# Designing a minibinder against a bacterial ASCH domain-containing protein

The target is an ASCH domain-containing protein from Bacteria, and the binder is an 89-residue minibinder.

Target sequence: MPEPDLDAARRLWSEYPGSGPHPLPPVESFGDSVELADELIALVARGVKTATASLVGEDPVPAAGDHWIVCDGTGAPRLVLRSDEVRIGPLDSVDVAFAWAEGEGDRTRESWLAGHRRYFAREDPESSLEEVVFERFRVVWPQAAAARAAAFATSPAAALPD

Starting binder sequence: QFKSAEEYRRALESLARLMAIQRGAHAAGREALERALEEQMRDPELTDSERQALEAIVAMLEEGDFDAIREFIADLKNGAEAALERMRQ

Predicted starting complex, target first:
Amino acid sequence: MPEPDLDAARRLWSEYPGSGPHPLPPVESFGDSVELADELIALVARGVKTATASLVGEDPVPAAGDHWIVCDGTGAPRLVLRSDEVRIGPLDSVDVAFAWAEGEGDRTRESWLAGHRRYFAREDPESSLEEVVFERFRVVWPQAAAARAAAFATSPAAALPD
Amino acid sequence: QFKSAEEYRRALESLARLMAIQRGAHAAGREALERALEEQMRDPELTDSERQALEAIVAMLEEGDFDAIREFIADLKNGAEAALERMRQ
Repeated sequence: MPEPDLDAARRLWSEYPGSGPHPLPPVESFGDSVELADELIALVARGVKTATASLVGEDPVPAAGDHWIVCDGTGAPRLVLRSDEVRIGPLDSVDVAFAWAEGEGDRTRESWLAGHRRYFAREDPESSLEEVVFERFRVVWPQAAAARAAAFATSPAAALPD
Repeated sequence: QFKSAEEYRRALESLARLMAIQRGAHAAGREALERALEEQMRDPELTDSERQALEAIVAMLEEGDFDAIREFIADLKNGAEAALERMRQ
């Protein structure tokens, strides 16, 4: 994975009106490969992906209102995200609504679990998967990207099927 | 049946709006897209979701990002078509 372009991230952050005096938030890509990073950021930009899961690790767990600058597979920062909800729990505590909000694959809980067990086994083969961070978020910057993602995510087109 | 019929009509109207906007965006002509947006935004019966979608298209247009507009319209269309199909079953 290419390193994040931190100079570009600082410029993006300074342009975001919600940044104020706050320091640069975490700058990272989704996933563990260039292709996966590009696929997942595209889902976020489309408003299809409004949630993510990660293992508890060295980095502080986000709280509601915290920001994240997400990069594409080249390390170029593209979006500023803001957390809406965060909880910690076992991987198998994921519910149907969260799996749908993550927007990946067929968006079912069963497929979500299978995929995330494989993904986290690559990241940390010894994890018990008892402490997973479940985060819901929205795009807040750039303005057009935020408007696009929000309009789709809140539309009937994005609704969880019965 | 009344609930299902109302939902079906709203989905058809939403789809018709998207098709009108898509014709403008397909041509990659700014003027055609602006005309279609102006026409659709005059409708006093827009739902909040429909207004928000049109405003998002305006924001993307201000940045000249026609690819994002086409993708966004396609995503909304695909969702509306899926919802209509579920209503028929």

All structures here are computer models, and every effect on binding is a computed estimate of interface quality, not a laboratory measurement.

## Trial 1: A59G/F72L/D75N/L76F

This trial changed Ala59 on the binder's helix 3 and Phe72, Asp75 and Leu76 on its helix 4. Together the substitutions are expected to hurt binding badly, so the starting design stayed as the template. In that design, Ala59 sat against the target's Ala144, while Phe72 covered the target's Arg148, Ala151 and Phe152. Asp75 formed a salt bridge with the target's Arg46 and also touched Phe152, which Leu76 contacted too. With all four changed, the model could not place the binder with confidence, so no new contacts can be read. One likely factor is D75N: asparagine is neutral and cannot keep a salt bridge with Arg46.

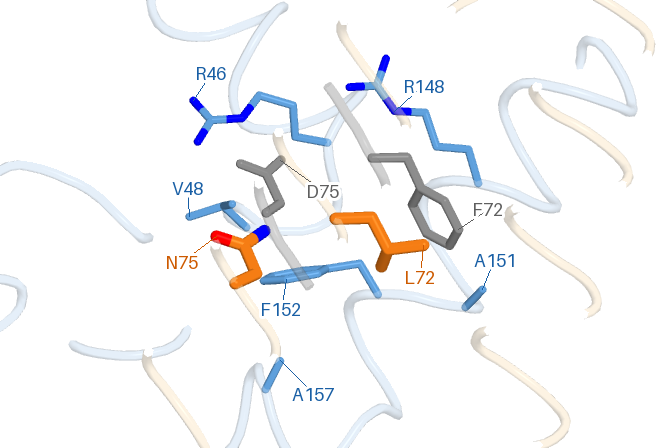
Close-up of F72L and D75N near the target's Arg46, Arg148 and Phe152, with the variant laid onto the earlier design's pose; the old side chains are gray, the new ones orange and the target's residues blue. Only one of the repeated predictions is pictured each time, with dashes for its possible hydrogen bonds; the text counts only contacts that most of the models share.

## Trial 2: A20I/A59L/E63D/A80V

Here Ala20 on helix 1, Ala59 and Glu63 on helix 3, and Ala80 on helix 4 were replaced together. Predicted binding is stronger than the template's, and all four substitutions were carried forward. Residue 59 changed most at the interface: alanine had met only the target's Ala144, whereas leucine reached both Gln143 and Ala144. Asp63 kept only a light contact with Ala144, where Glu63 had a firmer one. Residue 80 stayed at the edge, near the target's Ala157, and residue 20 had no steady contact before or after. Elsewhere, the binder's Glu71 now also lay against the target's Arg46. The larger nonpolar surface of Leu59 may have contributed, but the trial cannot separate it from the other three.

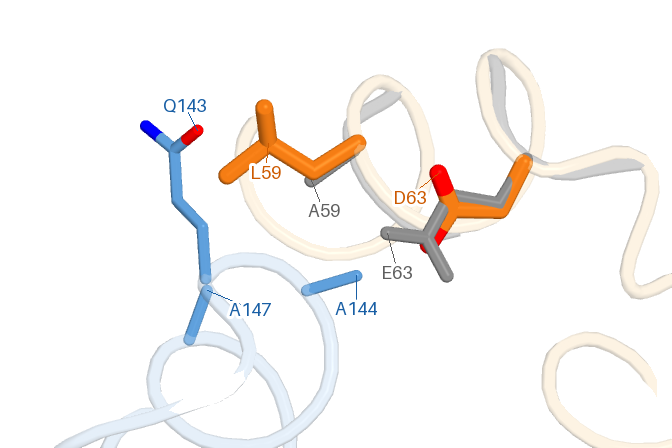
Close-up of A59L and E63D beside the target's Gln143, Ala144 and Ala147.

## Trial 3: Q1S/G24E/L59I/L76G

These substitutions fell at the binder's N-terminal loop (Gln1), on helix 1 (Gly24), on helix 3 (Leu59) and on helix 4 (Leu76). Predicted binding is far weaker, and the template was kept. Residues 1 and 24 had no steady contact with the target in either version. Ile59 still met the target's Ala144 but lost Gln143. At position 76, leucine had rested against the target's Phe152; glycine left only a faint contact there and with Ala157. The loss of a nonpolar side chain beside Phe152 is a plausible cause, though the four changes were not tested apart.

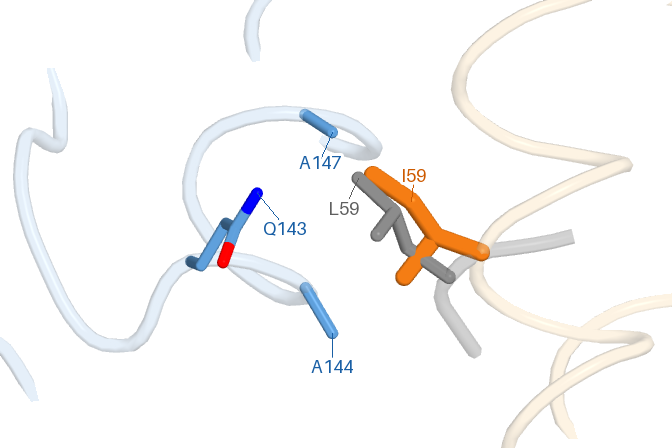
Close-up of L59I beside the target's Gln143, Ala144 and Ala147.

## Trial 4: Q52K/L59H/E71A/D75E

Two positions on helix 3, Gln52 and Leu59, changed alongside two on helix 4, Glu71 and Asp75. The set is expected to hurt binding severely, so nothing was carried forward. Lys52 stayed against the target's Ala151 but lost the hydrogen bond that Gln52 had made to Thr154. His59 kept Gln143 and Ala144 and added Ala147. Glu75 held the salt bridge with Arg46 and gained one with Arg148, but no longer touched Phe152. Ala71 gave up the salt bridge with Arg148 and the contact with Arg46. Elsewhere, the binder's Phe72 lost Ala151 and its Arg86 lost Pro161. Removing the negative charge of Glu71 probably mattered, even with Glu75 partly making up for it.

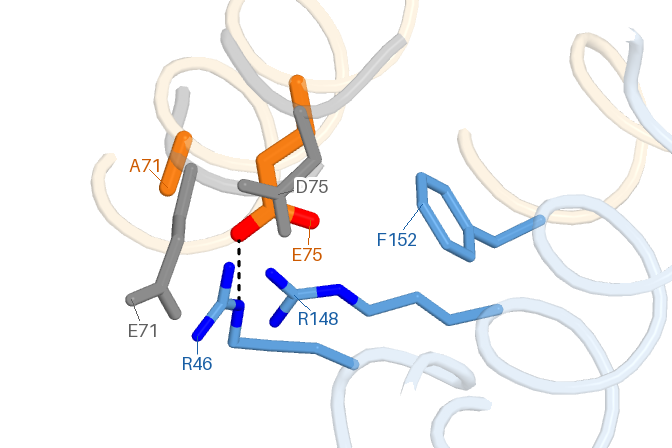
Close-up of D75E and E71A near the target's Arg46, Arg148 and Phe152.

## Trial 5: A53R/F72Y/V80F/R86Q

Ala53 on helix 3 was replaced, as were Phe72, Val80 and Arg86 on helix 4. Predicted binding is essentially unchanged, and the template stayed in place. The contacts were traded rather than simply kept. Arg53 lay against the target's Ala151 and hydrogen-bonded to Thr154, including its backbone, while the binder's Gln52 lost its own bond to Thr154. Tyr72 kept Arg148 and Ala151 but not Phe152. Phe80 gained Pro156, as did the binder's Ala83, and Gln86 lost the contact that Arg86 had made with Pro161. The gains and losses may roughly cancel.

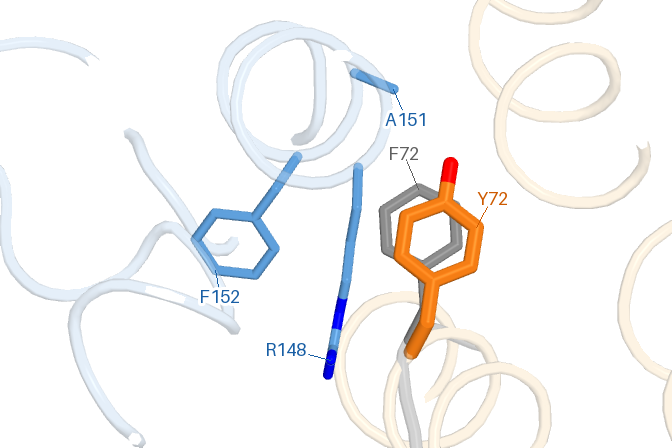
Close-up of F72Y near the target's Arg148, Ala151 and Phe152.

## Trial 6: D63I/A68G/F72W/G79R

Asp63 sits on helix 3, while Ala68, Phe72 and Gly79 sit on helix 4. Changing all four is predicted to weaken binding greatly, and the template was retained. Before the change, Phe72 covered the target's Arg148, Ala151 and Phe152. The other three were peripheral, with light contacts to Ala144 from Asp63, Arg148 from Ala68 and Ala157 from Gly79. The variant gave no reliable placement, so the fate of these contacts is unknown. Tryptophan is bulkier than phenylalanine and may not fit the same space, but the other changes could be just as responsible.

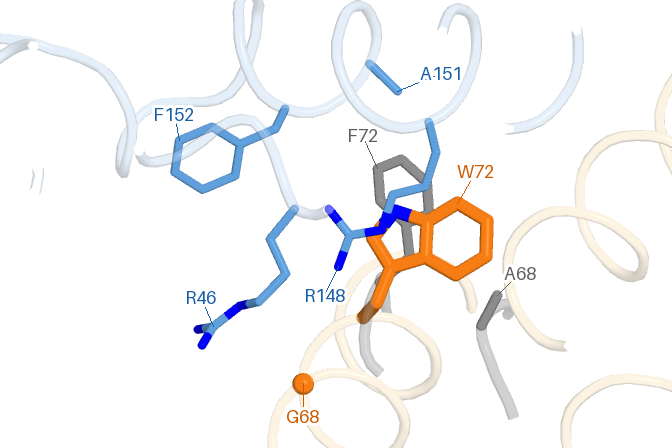
Close-up of F72W and A68G near the target's Arg46, Arg148, Ala151 and Phe152.

## Trial 7: A56M/E71D/F72W/D75G

This set combined Ala56 on helix 3 with Glu71, Phe72 and Asp75 on helix 4. It is expected to be very damaging to binding, and the template did not change. Ala56 had sat against the target's Ala147. Glu71 had paired with Arg148 and touched Arg46, Phe72 had covered Arg148, Ala151 and Phe152, and Asp75 had joined Arg46 by a salt bridge while touching Phe152. The model found no dependable arrangement for the variant. Glycine has no side chain with which to replace Asp75's contacts, which offers one likely reason.

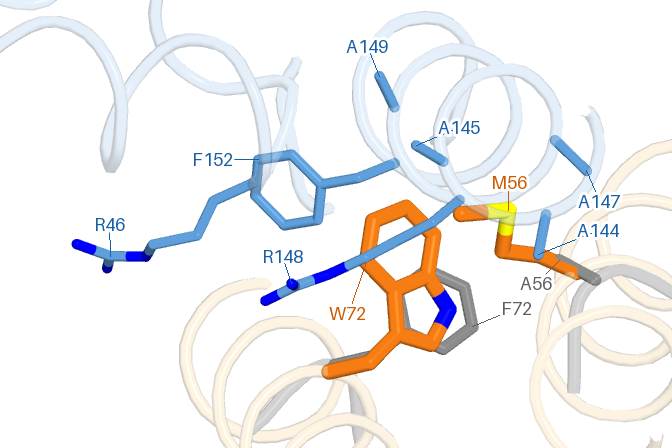
Close-up of F72W and A56M near the target's Ala147, Arg148 and Phe152, with the variant laid onto the earlier design's pose.

## Trial 8: A56W/L59Q/M60Q/D75V

Three neighbors on helix 3, Ala56, Leu59 and Met60, changed together with Asp75 on helix 4. Predicted binding is much weaker, leaving the template as it was. The helix 3 residues had met the target's Ala147 (from Ala56), Gln143 and Ala144 (from Leu59) and Arg148 (from Met60), while Asp75 had paired with Arg46 and touched Phe152. None of this could be traced in the variant, whose modelled position was unreliable. Valine is uncharged, so it cannot restore the salt bridge to Arg46; that may be part of the loss.

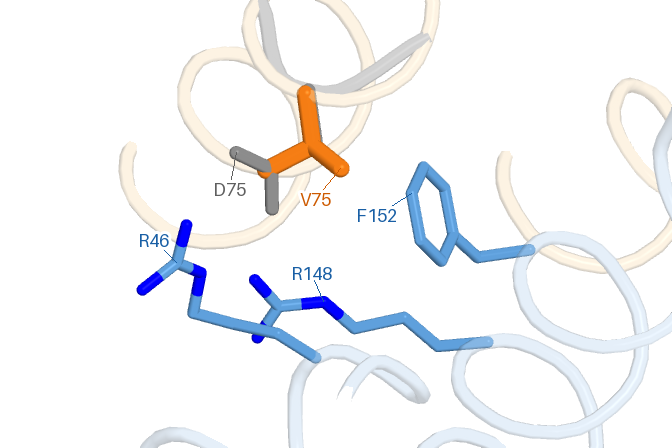
Close-up of D75V near the target's Arg46, Arg148 and Phe152, with the variant laid onto the earlier design's pose.

## Trial 9: L59R/E71R/F72Y/L76I

Leu59 on helix 3 was replaced along with Glu71, Phe72 and Leu76 on helix 4. The substitutions are expected to hurt binding strongly, and none was adopted. The model put the binder in a different position, where none of the four new residues held a steady contact with the target. Gone were Leu59's contacts with Gln143 and Ala144, Glu71's salt bridge with Arg148, Phe72's cover over Arg148, Ala151 and Phe152, and Leu76's contact with Phe152. E71R reverses the charge facing the target's Arg46 and Arg148, so repulsion may have helped push the binder away.

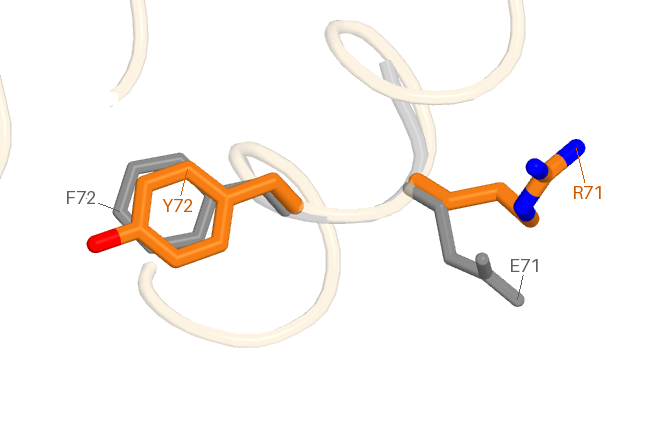
Close-up of F72Y and E71R, with the old binder laid onto the new pose, where no target residue is close enough to be drawn.

## Trial 10: A27H/A32G/A53Q/R88A

Ala27 lies on helix 1, Ala32 on helix 2, Ala53 on helix 3 and Arg88 on helix 4. With all four replaced, predicted binding is stronger, and the whole set joined the template. Only residue 53 met the target at all: alanine had grazed Ala151, and glutamine grazed Ala151 and Ser155. Residues 27, 32 and 88 had no steady target contact before or after. So slight a change at the interface does not explain the improvement, and no single substitution can be credited.

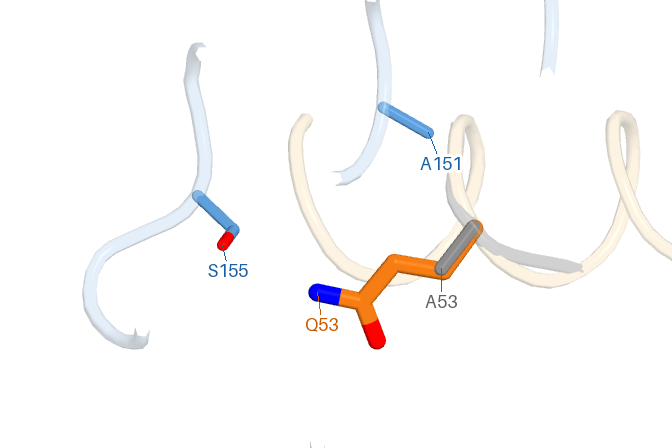
Close-up of A53Q near the target's Ala151 and Ser155.

## Trial 11: D63S/E71K/G79F/R86P

Asp63 on helix 3 changed with Glu71, Gly79 and Arg86 on helix 4. The result is a much weaker predicted interface, and the template was kept. Ser63 retained a light touch on the target's Ala144. Phe79 gained ground, meeting Phe152 and Ala157 where glycine had only brushed Ala157. Pro86 lost Pro161. In the current template Glu71 bridged both Arg46 and Arg148, but Lys71 kept only a slight contact with Arg148. Putting a positive charge near two arginines is a likely reason for the drop, one that Phe79's new contacts did not offset.

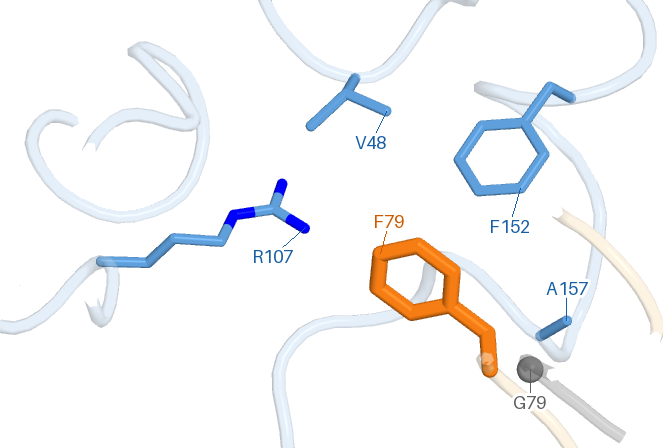
Close-up of G79F near the target's Phe152 and Ala157.

## Trial 12: L59Q/A68E/E71N/L76Y

The changes covered Leu59 on helix 3 and Ala68, Glu71 and Leu76 on helix 4. Binding is predicted to suffer heavily, so the template stood. The binder shifted on the target. Gln59 lost Gln143 and Ala144, and Asn71 still touched Arg46 but lost both salt bridges. Glu68 formed a new one with Arg148, and Tyr76 kept Phe152 while adding Ala157. The binder's Phe2 and Ala83 gained Pro156 and Pro161 respectively, but its Ala56 lost Ala147 and its Phe72 lost Arg148. A charge at position 68 apparently could not stand in for the one removed at 71.

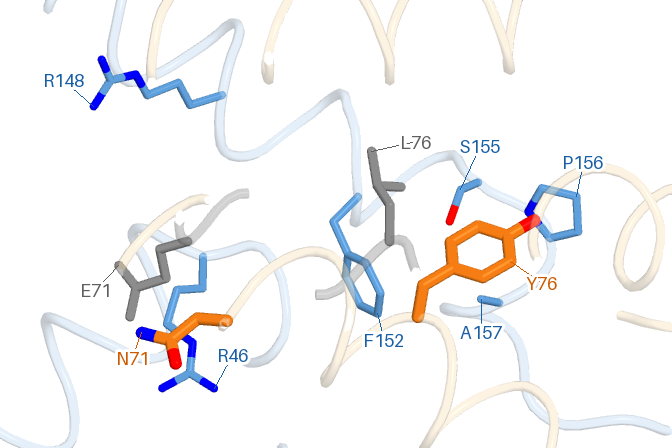
Close-up of L76Y and E71N near the target's Arg46, Arg148, Phe152 and Ala157.

## Trial 13: Q53M/M60L/F72Y/D75E

Gln53 and Met60 on helix 3 were replaced, with Phe72 and Asp75 on helix 4. Predicted binding is far weaker, and the template remained. Several local contacts survived: Met53 still lay lightly near Ala151 and Ser155, Leu60 kept Arg148 and added Ala144, and Glu75 kept its salt bridge with Arg46 but lost Phe152. The side chain of Tyr72 hydrogen-bonded to the backbone of Arg148 and Phe152. Yet the binder shifted, and its Glu71 lost the salt bridge with Arg148 while its Arg86 lost Pro161. The lost charge pairing may outweigh the new hydrogen bonds.

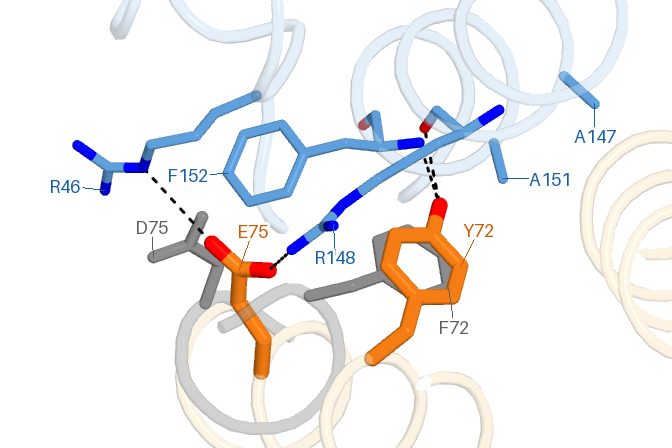
Close-up of F72Y and D75E near the target's Arg46, Arg148, Ala151 and Phe152.

## Trial 14: S49Q/A56K/M60W/D75Y

Ser49, Ala56 and Met60 all lie on helix 3, and Asp75 on helix 4. Replacing them is expected to hurt binding a great deal, and the template was unchanged. Ser49 had only skimmed the target's Thr154, Ser155 and Pro156. Ala56 had rested on Ala147, Met60 on Arg148, and Asp75 had paired with Arg46 and touched Phe152. The variant had no trustworthy modelled position. A long, charged lysine is a poor match for the small, nonpolar Ala147, which may have contributed.

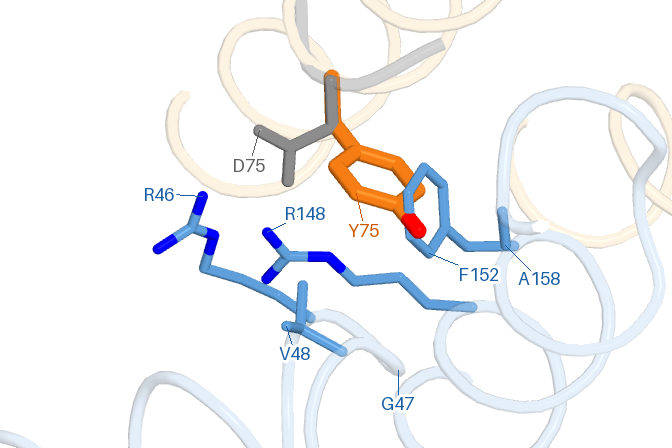
Close-up of D75Y near the target's Arg46, Arg148 and Phe152, with the variant laid onto the earlier design's pose.

## Trial 15: Q52N/L59M/M60H/F72H

Gln52, Leu59 and Met60 on helix 3 changed together with Phe72 on helix 4. Predicted binding is much weaker, and nothing was kept. The originals had covered a broad stretch of the target: Gln52 met Ala151 and hydrogen-bonded to Thr154, Leu59 met Gln143 and Ala144, Met60 met Arg148, and Phe72 met Arg148, Ala151 and Phe152. The new arrangement could not be modelled with confidence. Histidine is more polar than phenylalanine, so it may suit the nonpolar Ala151 and Phe152 less well.

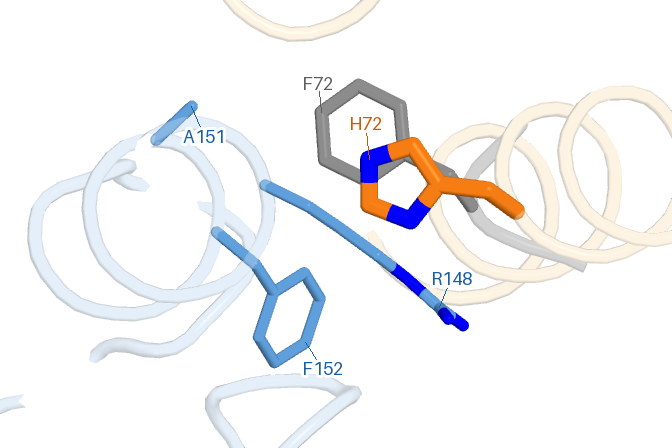
Close-up of F72H near the target's Arg148, Ala151 and Phe152, with the variant laid onto the earlier design's pose.

## Trial 16: A56W/E71Q/F72M/V80L

Ala56 on helix 3 was replaced with Glu71, Phe72 and Val80 on helix 4. This combination is expected to hurt binding markedly, and the template held. Ala56 had sat against the target's Ala147, Glu71 had bridged Arg46 and Arg148, and Phe72 had covered Arg148, Ala151 and Phe152; Val80 had only skimmed Ala157. No confident placement emerged for the variant. Tryptophan is far larger than alanine and may have forced the helix away from Ala147, although the loss of charge at 71 is an equally reasonable suspect.

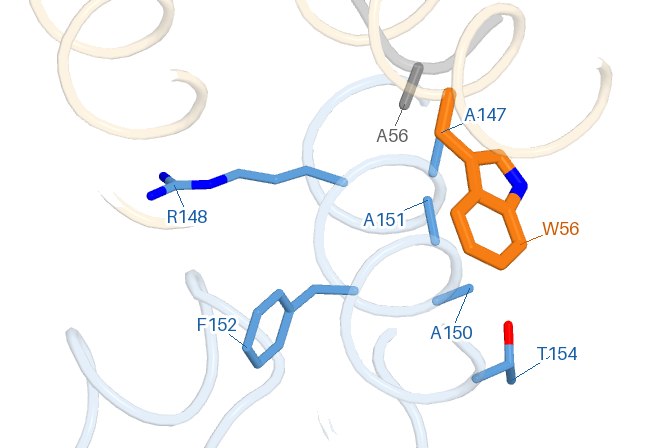
Close-up of A56W near the target's Ala147, Arg148 and Ala151, with the variant laid onto the earlier design's pose.

## Trial 17: Q22E/G24A/L59A/A68G

Gln22 and Gly24 on helix 1, Leu59 on helix 3 and Ala68 on helix 4 were changed. Predicted binding is about level with the template, which was therefore kept. Residues 22 and 24 had no steady contact with the target in either version, and residue 68 stayed lightly placed near Arg148. Ala59 held on to Ala144 but gave up Gln143. The contact with Gln143 therefore seems to add little, unless another change in the set compensated for its loss.

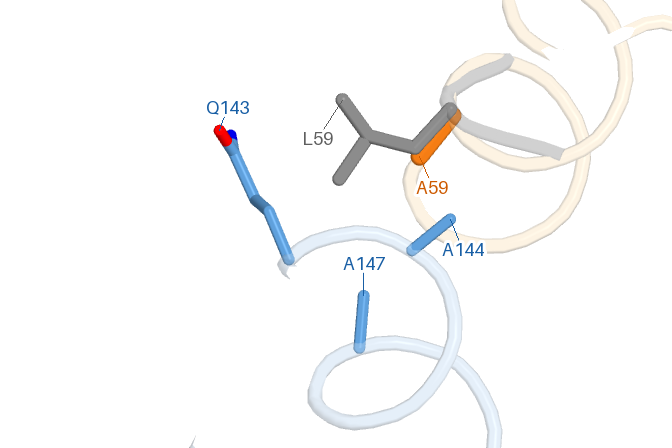
Close-up of L59A beside the target's Gln143, Ala144 and Ala147.

## Trial 18: A56Y/M60R/E71T/F72W

Ala56 and Met60 on helix 3 changed along with Glu71 and Phe72 on helix 4. Predicted binding is far weaker, and the template was not altered. It had relied on Ala56 against the target's Ala147, Met60 against Arg148, Glu71 bridging Arg46 and Arg148, and Phe72 over Arg148, Ala151 and Phe152. The variant could not be positioned reliably. M60R places a positive charge where methionine had met Arg148, and E71T removes a negative one, so a poorer charge match is a likely contributor.

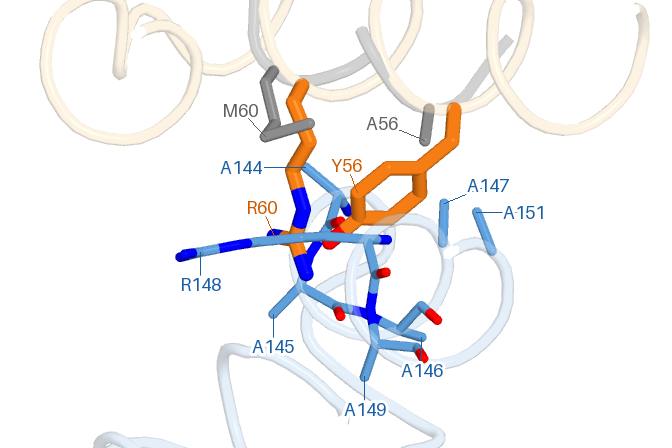
Close-up of A56Y and M60R near the target's Ala144, Ala147, Arg148 and Ala151, with the variant laid onto the earlier design's pose.

## The overall best design

The best design is the template set in trial 10. It carries A20I, A59L, E63D and A80V from trial 2, plus A27H, A32G, A53Q and R88A, and its predicted binding is stronger than the starting design's.

Final binder sequence: QFKSAEEYRRALESLARLMIIQRGAHHAGREGLERALEEQMRDPELTDSERQQLEAIVLMLEDGDFDAIREFIADLKNGVEAALERMAQ

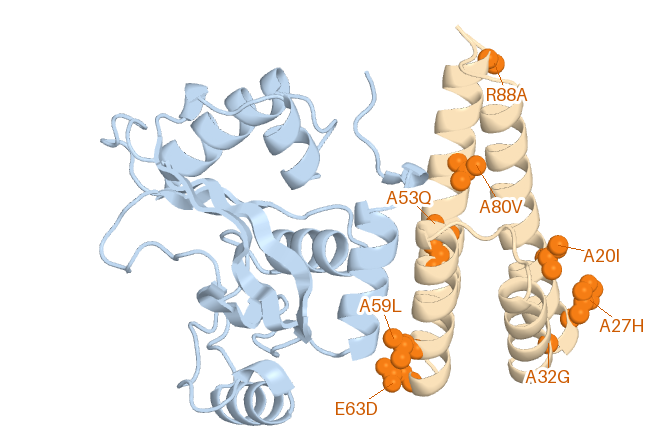
The whole final complex, with the target in pale blue, the binder in pale orange and the side chains that differ from the start shown as orange spheres.

## What this target wants from a binder

The predictions favor negative charge on helix 4 facing the target's Arg46 and Arg148. Glu71 and Asp75 fill that role, and every set that changed either one was predicted to be much worse. Even swaps that kept the charge, E71D and D75E, appeared only in losing sets, so size may matter as well.

Beside those charges, the predictions favor nonpolar side chains against Ala151 and Phe152. Phe72 is the safest choice: tyrosine appeared in one neutral set and two poor ones, while leucine, tryptophan, methionine and histidine appeared only in poor ones. Leu76 is also best kept, since phenylalanine, glycine, isoleucine and tyrosine all came in losing sets.

On helix 3, a small Ala56 against Ala147 and a flexible, uncharged Met60 against Arg148 are favored, as every set replacing either did badly. Gln52 can hydrogen-bond to Thr154, but a neutral set lost that bond, so it looks helpful rather than essential. Position 59 accepts leucine and probably alanine; the sets with polar or charged residues there fared poorly.

What to avoid is positive charge near Arg46 and Arg148, and bulk at position 56. Because substitutions were always tested in fours, these remain leanings, not proof about any one residue. The second improvement came mostly from positions that do not touch the target, a reminder that contacts alone do not account for every predicted gain.